# Nanobody variants against glutamate racemase

The target is glutamate racemase from Lentisphaerota.

Target sequence: MSPARFDNRPIGVFDSGIGGLTVAAALRRALPNEDIFYLGDTERVPYGNKSPESIIRFARQDVAFLMRKGVKTVVAACNTVSSVAMEALHKSYPGLPILGVIEAGVDAALAAEAERITVIGTRATVNSDSYRRALHAVNPGLIVETLACPLLVPLAEEGVCDDPVTFHVFDLYLSELRRNPSDILVLGCTHYPVFRKALEHYFGGGLRIIDSANACAEMVKKYLAENSFGASPRKKGISRFFMTDLPSNIQESAGRFLGEEAGRVEKVSLDV

Starting nanobody, numbered sequentially along the chain: EVQLVESGGGLVQAGGSLRLSCVASGISIGDNMLAWYRQPPGNERDWVATIWDEETDYADSVKGRFTVSRDNAKNTLYLQMNSLEPEDTATYYCWDYSSRIWGQGTLVTVSS

Computed backbone of the complex, before any changes:
Amino acid sequence: MSPARFDNRPIGVFDSGIGGLTVAAALRRALPNEDIFYLGDTERVPYGNKSPESIIRFARQDVAFLMRKGVKTVVAACNTVSSVAMEALHKSYPGLPILGVIEAGVDAALAAEAERITVIGTRATVNSDSYRRALHAVNPGLIVETLACPLLVPLAEEGVCDDPVTFHVFDLYLSELRRNPSDILVLGCTHYPVFRKALEHYFGGGLRIIDSANACAEMVKKYLAENSFGASPRKKGISRFFMTDLPSNIQESAGRFLGEEAGRVEKVSLDV
Amino acid sequence: EVQLVESGGGLVQAGGSLRLSCVASGISIGDNMLAWYRQPPGNERDWVATIWDEETDYADSVKGRFTVSRDNAKNTLYLQMNSLEPEDTATYYCWDYSSRIWGQGTLVTVSS
């Protein structure tokens, strides 16, 4: 008898907006047999500017929605949620596996064997200090710097990812890092992977870039394997996309972060 | 060791009612988040209802007809199923999120 060979229930992914589609894309590449149900809380974005209490309340509602879809695992793709809400979510949903993108980014940075690490992110992520604390909990000798880069989110959402203005904004935030490089740069926001090629050009290929989306996908893959939670290898995974608001450009915007056409995006309401 | 044992399934006519029970050992029903799932013949398991803390939630297809509850003194999870339809025919399972244990299931057949 092999009653627990496979678990075909979907993976739930949530983010404050559309930036978390970078995590969904990475998951589709790493786990093509898994169903992925994505929730973007676009009605209430940006979370990065909200109080921790509001972020926790919103995150609880996001998880509740995904639970109603019968997911086996939840991924908190938003770095802001992952930095301030995970303890509250684990307390609110005991036993539900809720995996955060900061934990994944930390694991990837530690695996790189770096001595000096720079993390860029939203103001909320930087103010939480979650990356520094998690890295120092494993290796207190690491030199960790964090930089809030709030203008990068609107640039990503407008698709201004390799324009001259993009590089001017890089200069605003990253010129000192360019002059005195760290060993690695961690992209601590789900929007930032769209800048990867421009950042590689900006640093001249001399700075290793770790994006949290790919790191998160590898962490989820490892988690499913270790816990026998993987879908059947013969299953062809599907994706479903839910958003709390559908602005007129949603298909183009979603396609940008997903890296391909999103298909149907369903409007949903998060009732309490 | 955690065990979940479902019972109360059977054959029922459309429009009828059944109450399913899931008796737990090795955990406290009152402290854990638990769910009912169902597996229609030839299909995947579908989420039906979840209970955690003082909250309950239901799949759209059963909302208003099914009620999940628990009796902490008996360490038992219940699913009250009213206004049953042939589409409710399935094997019903209880699930504990913390231990990640399924029960063995109880079959419900709804005839038209």
């Amino acid at each position: 008898m092999s009653p627990a060979r496979f678990d075909n229930r979907p993976i739930g992914v949530f983010d404050s907006g559309i930036g978390g589609l970078t995590v969904a894309a990475a998951l589709r590449r790493a786990l093509p047999n898994e169903d992925i149900f994505y929730l973007g809380d676009t009605e209430r974005v940006p979370y990065g500017n909200k109080s921790p209490e509001s972020i926790i309340r919103f995150a609880r509602q996001d998880v509740a929605f995904l639970m109603r879809k019968g997911v086996k695992t939840v991924v908190a793709a938003c770095n802001t949620v992952s930095s301030v809400a995970m303890e509250a979510l684990h307390k609110s949903y005991p036993g539900l596996p809720i995996l955060g993108v900061i934990e994944a980014g930390v694991d990837a940075a530690l695996a790189a064997e770096a001595e000096r690490i720079t993390v860029i992110g939203t103001r909320a992520t930087v103010n939480s200090d979650s990356y520094r604390r998690a890295l120092h909990a494993v290796n207190p000798g690491l030199i960790v710097e964090t930089l809030a880069c709030p203008l990068l989110v609107p640039l990503a959402e407008e698709g201004v990812c390799d324009d001259p203005v993009t590089f001017h904004v890089f200069d605003l935030y990253l010129s000192e890092l360019r002059r005195n490089p760290s060993d690695i740069l961690v992209l601590g926001c789900t929007h930032y992977p769209v800048f990867r090629k421009a950042l590689e050009h900006y640093f001249g290929g001399g700075l290793r870039i770790i994006d949290s989306a790919n790191a998160c996908a590898e962490m989820v893959k490892k988690y499913l394997a270790e816990n026998s939670f993987g879908a059947s290898p013969r299953k062809k995974g599907i994706s479903r996309f839910f958003m709390t608001d559908l602005p007129s450009n949603i298909q183009e915007s979603a396609g940008r972060f997903l890296g391909e056409e999103a298909g149907r995006v369903e409007k949903v309401s998060l009732d309490v | 060791e955690v065990q979940l044992v479902e019972s109360g399934g059977g054959l029922v006519q459309a429009g009828g009612s059944l109450r399913l029970s899931c008796v737990a050992s090795g955990i406290s029903i009152g402290d854990n988040m638990l769910a009912w799932y169902r597996q229609p013949p030839g299909n995947e398991r579908d989420w039906v209802a979840t209970i955690w803390d003082e909250e309950t939630d239901y799949a759209d297809s059963v909302k208003g007809r099914f009620t999940v509850s628990r009796d902490n003194a008996k360490n038992t999870l219940y699913l009250q199923m009213n206004s049953l339809e042939p589409e409710d025919t399935a094997t019903y399972y209880c699930w504990d999120y913390s231990s990640r244990i399924w029960g063995q299931g109880t079959l419900v057949t709804v005839s038209s």

All structures and binding outcomes here are computed predictions, and none has been measured.

## 1. M33A, W52F and S98A

The first candidate carries M33A in CDR1, W52F in CDR2 and S98A in CDR3, and predicted affinity falls relative to the starting design. Originally, binder M33 lies against target M67 and L96, and binder W52 against target M67 and Y93. Binder S98 only grazes target P94 and G95. The candidate has no reliable pose, so its new contacts are unknown. Shrinking both side chains around target M67 together may leave that hydrophobic patch poorly covered. The starting design is kept.

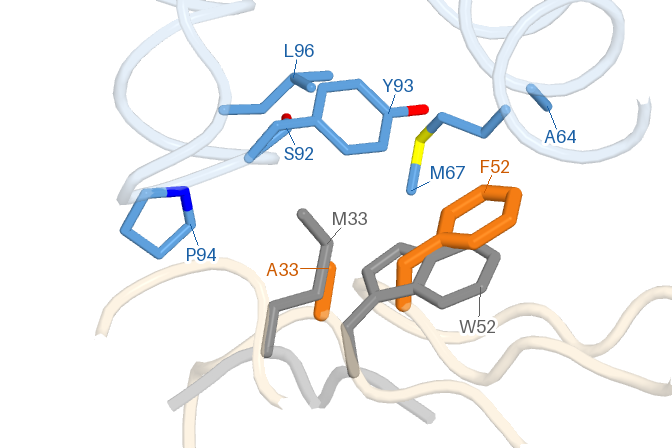
Binder W52F and M33A near target M67, Y93 and L96, with old side chains in gray, new ones in orange and target residues in blue. Throughout, dashed lines are the polar contacts of just the one model drawn; the text counts only contacts that most of the models share.

## 2. M33A, W52I and S98A

Predicted affinity also falls with M33A, W52I and S98A, and the model cannot place this candidate with confidence. Isoleucine keeps binder position 52 hydrophobic, but it branches close to the backbone and lacks the broad ring that meets target M67 and Y93. Both candidates so far share the alanines, so neither shows whether position 52 is responsible.

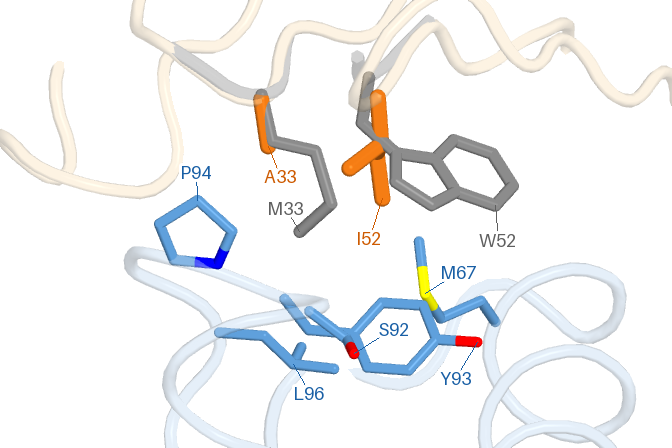
Binder W52I and M33A, laid onto the earlier pose, near target M67, Y93 and L96.

## 3. T50A, D57T and Y97F

Combining T50A and D57T in CDR2 with Y97F in CDR3 lowers predicted affinity. In the starting design, binder D57 forms a salt bridge with target R68, which neutral threonine cannot reproduce. Binder Y97 rests on target G95 and L96, and phenylalanine keeps its ring without the hydroxyl. Binder T50 has only marginal contact with target M67. The lost charge is a plausible cause, although no dependable pose is available to support it.

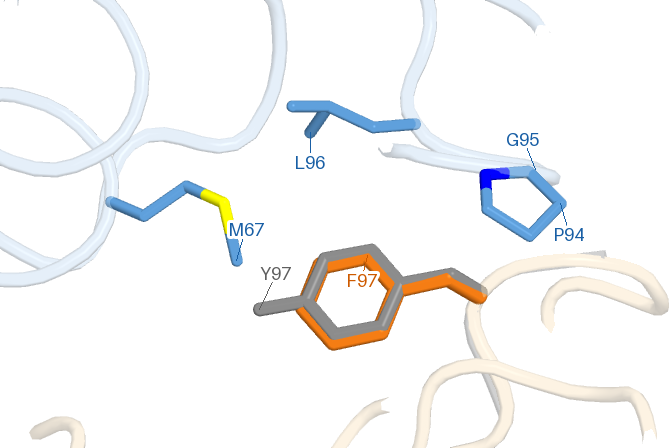
Binder Y97F, laid onto the earlier pose, beside target G95 and L96.

## 4. S98P and R100K

With S98P and R100K, both in CDR3, predicted affinity falls and the binding mode is unresolved. Binder R100 normally hydrogen-bonds to target Y223 and N227 and lies against N227 and F229. Lysine retains the charge but lacks the flat guanidinium group that can engage several partners at once. Proline at the lightly engaged binder position 98 also restricts the loop backbone, so either replacement could contribute.

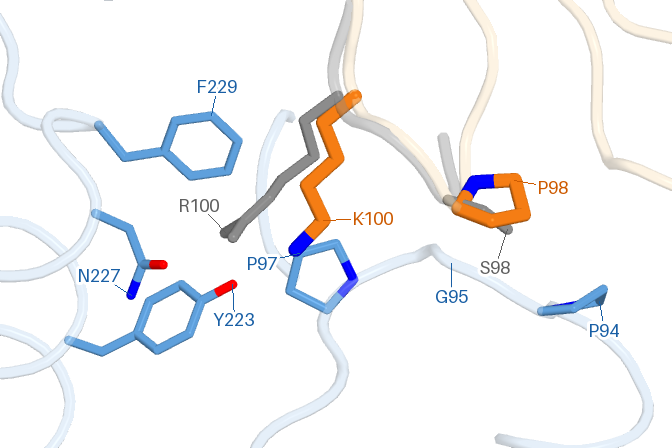
Binder R100K and S98P, laid onto the earlier pose, with target P94, G95, Y223, N227 and F229.

## 5. W95F and Y97W

The CDR3 replacements W95F and Y97W give a fall in predicted affinity. Before the change, binder W95 contacts target R9 and F229, while binder Y97 covers target G95 and L96. Both positions stay aromatic, but the first ring shrinks and the second grows. No convincing complex emerges, which suggests that ring size or shape matters at one or both sites.

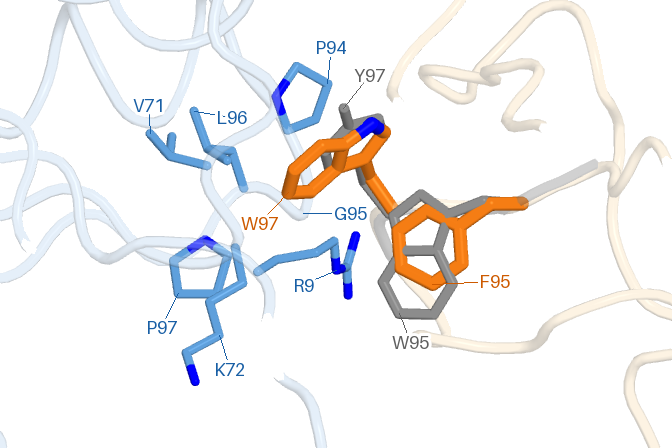
Binder Y97W and W95F, laid onto the earlier pose, near target R9, G95 and L96.

## 6. Y97A, S98L and R100I

Predicted affinity drops when CDR3 takes Y97A, S98L and R100I. Alanine removes the binder ring that meets target G95 and L96, and isoleucine cannot supply the side-chain hydrogen bonds to target Y223 and N227. Leucine adds nonpolar bulk near target P94 and G95, but apparently does not compensate. The pose is too uncertain to show new contacts.

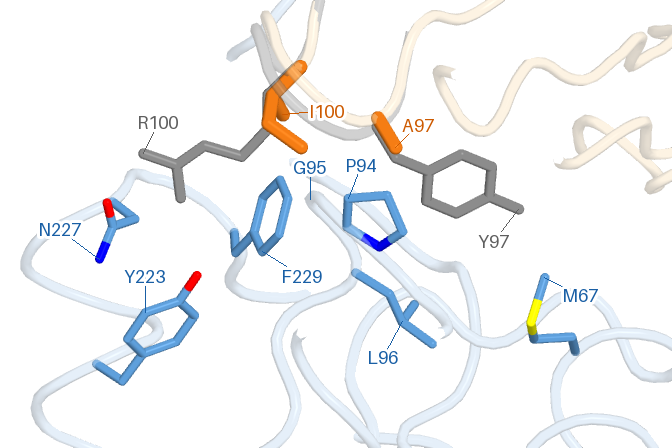
Binder R100I and Y97A, laid onto the earlier pose, with target G95, L96, Y223, N227 and F229.

## 7. W52F and R100Y

This candidate pairs W52F with R100Y, and its predicted affinity is lower than that of the starting design. Phenylalanine offers target M67 and Y93 a smaller ring. Tyrosine could in principle stack against target F229, but it gives up the charge and flexible reach that arginine brings to target Y223 and N227. The model settles on no trustworthy arrangement, and the two effects cannot be separated.

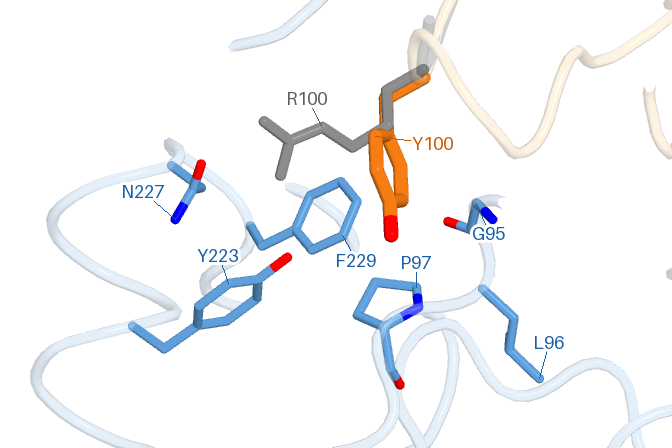
Binder R100Y, laid onto the earlier pose, near target Y223, N227 and F229.

## 8. D57N and S98R

A fall in predicted affinity follows D57N and S98R, again without a secure pose. Asparagine is about the size of aspartate but cannot form the salt bridge with target R68. Arginine introduces a long, charged side chain where binder S98 merely brushes target P94 and G95. As in candidate 3, the result is consistent with a need for negative charge at binder position 57, without isolating it. The starting design remains the best design so far.

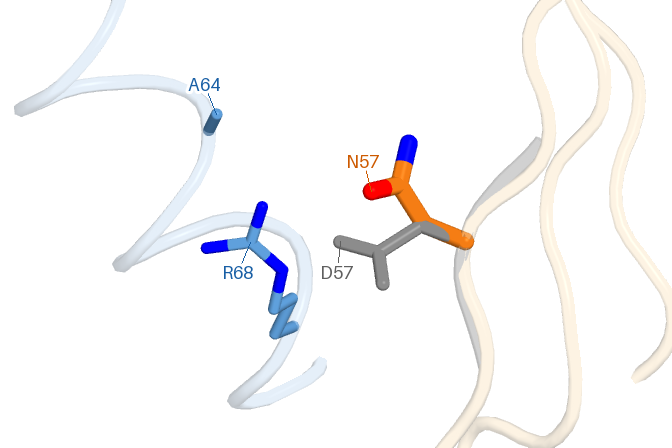
Binder D57N, laid onto the earlier pose, near target A64 and R68.

## 9. T50R, S98Q and R100T

T50R, S98Q and R100T together reduce predicted affinity. Binder T50 sits at the edge of target M67, and an arginine there may crowd the interface or repel the neighboring target R68. Threonine at binder position 100 is probably too short to keep the hydrogen bonds to target Y223 and N227, while glutamine lengthens a side chain that makes little contact. These remain inferences, because the candidate cannot be positioned reliably.

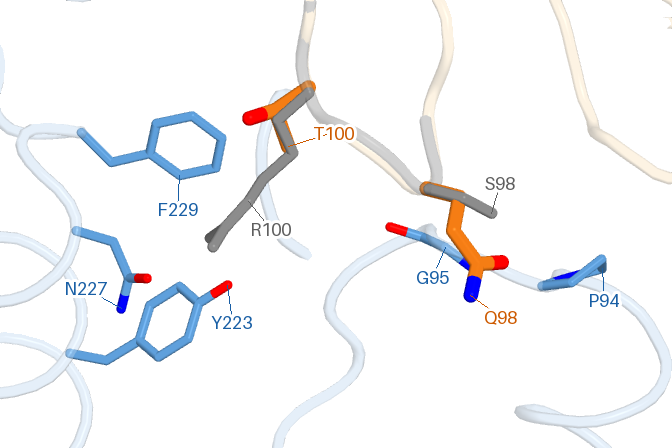
Binder R100T and S98Q, laid onto the earlier pose, with target P94, G95, Y223, N227 and F229.

## 10. S28T, W52L and E54G

With S28T in CDR1 and W52L and E54G in CDR2, predicted affinity rises sharply. Binder L52 contacts target P94, where tryptophan met M67 and Y93. Binder Y97 gains contact with target M67, while binder M33 loses target L96 and binder R100 loses target F229. Binder positions 28 and 54 have no persistent target contact before or after.

A compact, nonpolar leucine may let the binder settle better against this hydrophobic region, and glycine may free the CDR2 backbone. Since phenylalanine and isoleucine appear in poorer candidates, smaller size alone is not a sufficient explanation. The contacts do not account for so large a gain, and no replacement is tested alone. All three are carried forward in the new best design so far.

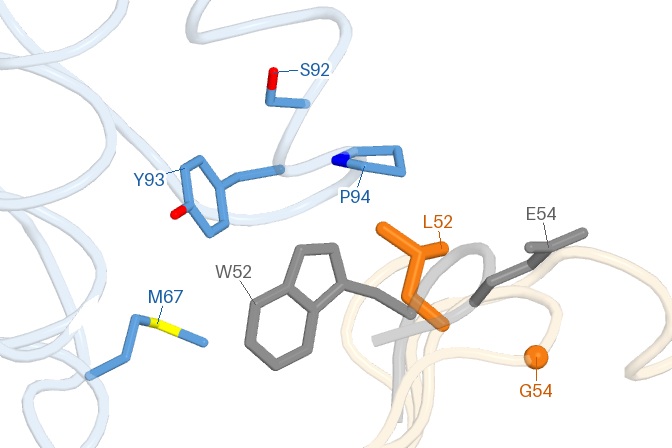
Binder W52L and E54G with target M67, Y93 and P94.

## 11. M33A and E55Q

Adding M33A and the CDR2 replacement E55Q raises predicted affinity further. Binder M33 had been resting on target M67 and Y93, whereas alanine only skims M67. Binder E55 had no lasting contact, but glutamine lies against target R68 and hydrogen-bonds to it.

The pose also shifts. In the binder framework, Y37 gains a hydrogen bond to the backbone of target G70, and W47 reaches target K69. Binder T50 now meets target R68. In exchange, binder W95 leaves target F229, binder Y97 leaves target G95, and binder R100 loses its hydrogen bond to target Y223.

The smaller residue at binder position 33 may permit this closer fit to the target helix. M33A also appears in candidates 1 and 2, so any benefit seems to depend on the surrounding residues. Both replacements are kept.

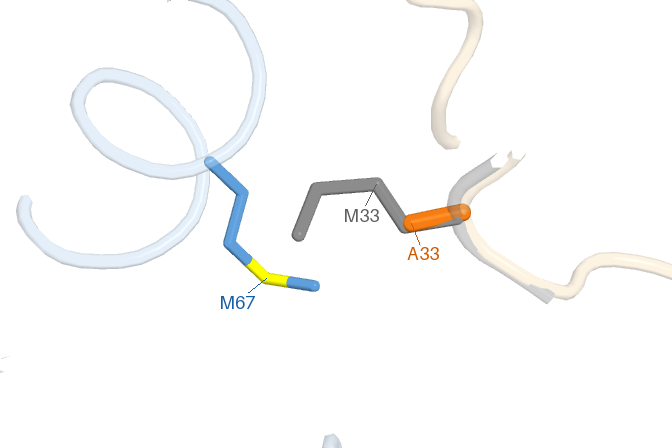
Binder M33A beside target M67, with the old binder laid onto the new pose.

## 12. L52E and R100K

Predicted affinity falls steeply with L52E and R100K, and no credible pose remains. In the best design so far, binder L52 sits against target A64, M67 and Y93, a largely nonpolar surface where burying a carboxylate is likely to be costly. Binder R100 now hydrogen-bonds to the backbone of target G95 and contacts G95 and F229, a geometry that lysine may not reproduce. Neither replacement is retained.

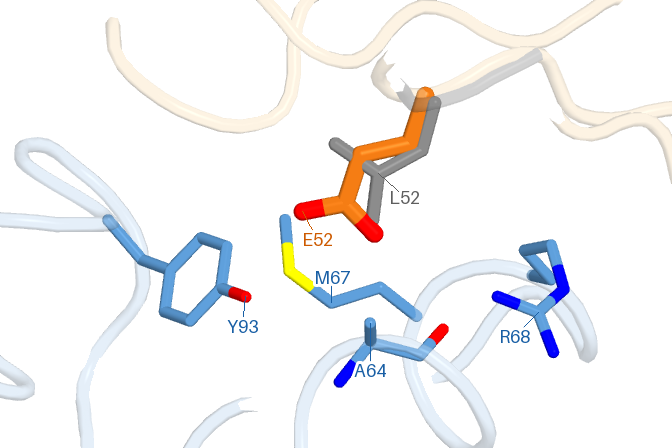
Binder L52E, laid onto the earlier pose, near target A64, M67, R68 and Y93.

## 13. D31T, T56P and S98N

The candidate with D31T in CDR1, T56P in CDR2 and S98N in CDR3 shows a rise in predicted affinity. Binder position 31 has no stable target contact in either form. Proline gives up the faint contact of binder T56 with target R68, and binder N98 grazes target P94 and G95 just as serine did. Binder Q55 loses its hydrogen bond to target R68.

These contacts do not explain the gain. Proline might stabilize a useful CDR2 conformation, but its effect is not isolated. The candidate becomes the best design so far.

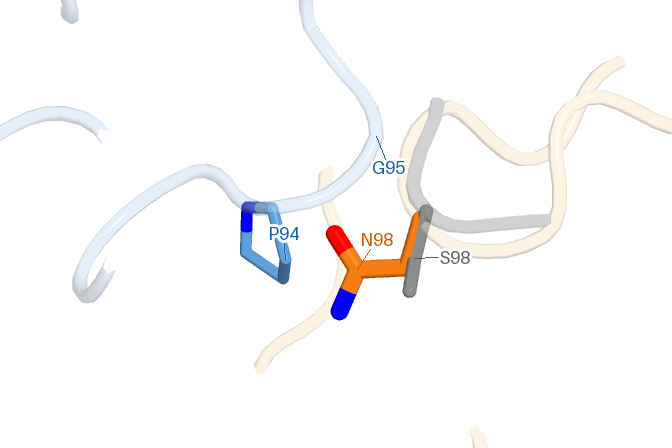
Binder S98N beside target P94 and G95.

## 14. A33Y, L52D and W95L

A33Y, L52D and W95L produce a large fall in predicted affinity, leaving the binder without a well-defined placement. Tyrosine adds a bulky ring where binder A33 just reaches target M67. Aspartate puts a charge where binder L52 contacts target A64, M67 and R68, and the nearby arginine apparently cannot make up for lost nonpolar contact. Leucine removes the binder W95 ring that lies against target R9. Any of these could contribute, and none is kept.

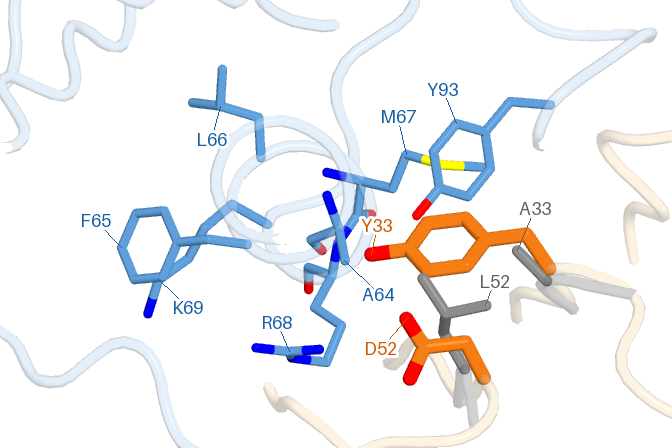
Binder L52D and A33Y, laid onto the earlier pose, near target A64, M67 and R68.

## 15. L52A, Y97F and R100L

With L52A, Y97F and R100L, predicted affinity drops far below that of the best design so far. Alanine removes most of the side chain that meets target A64, M67 and R68. Binder Y97 contacts target M67 and L96 and hydrogen-bonds to the backbone of V71, a bond probably lost with the hydroxyl. Binder R100 bonds to the backbone of target G95 and lies along G95, P97 and F229, but leucine has no side-chain donor. The pose is unreliable, so the loss cannot be apportioned.

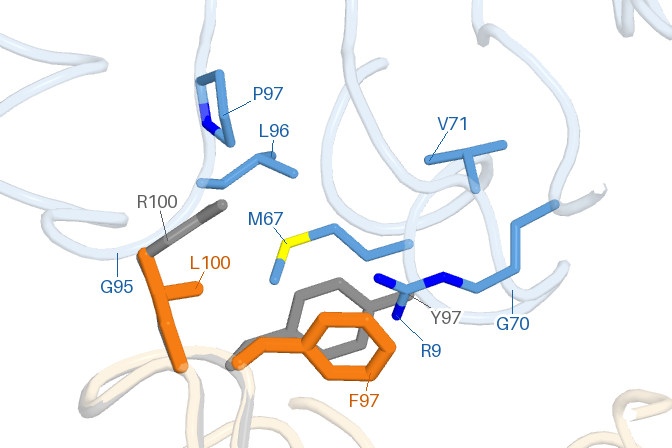
Binder Y97F and R100L, laid onto the earlier pose, with target M67, V71, G95, L96 and P97.

## What the predictions favor

Candidate 13 is the best design overall, with a confidently modelled interface and much higher predicted affinity than the start. It carries S28T, D31T, M33A, W52L, E54G, E55Q, T56P and S98N.

Final sequence: EVQLVESGGGLVQAGGSLRLSCVASGITIGTNALAWYRQPPGNERDWVATILDGQPDYADSVKGRFTVSRDNAKNTLYLQMNSLEPEDTATYYCWDYNSRIWGQGTLVTVSS

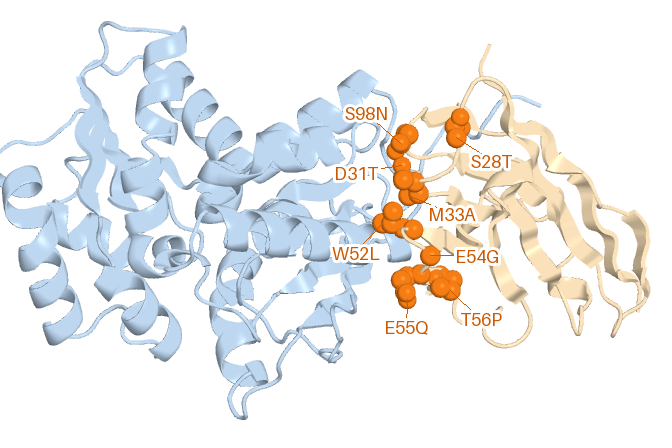
The final complex, with the target in pale blue, the binder in pale orange and side chains that differ from the start as orange spheres.

Along the target helix from A64 to K69, the predictions favor a medium-sized hydrophobic residue at binder position 52, specifically leucine, together with alanine at 33. Binder T50 and Q55 flank target R68. Binder D57 contacts R68 and now forms its salt bridge with target K69, so a negative charge suits that position.

Against the target loops, the predictions favor retaining aromatic side chains and hydrogen-bond donors. Binder Y37, W95 and W102 surround target R9, and Y37 also bonds to the G70 backbone. Binder W47 covers target R68, K69 and G70, although no candidate varies these framework residues. Binder Y97 combines a ring against target M67 and L96 with a bond to the V71 backbone, while binder R100 reaches target G95, P97 and F229.

The changes to avoid are an acidic or very small residue at binder position 52, added bulk at 33 or 50, loss of charge at 57, and replacement of W95, Y97 or R100, even by similar residues. Every candidate combines several replacements, so these predicted preferences are firmer for the combinations than for any single position.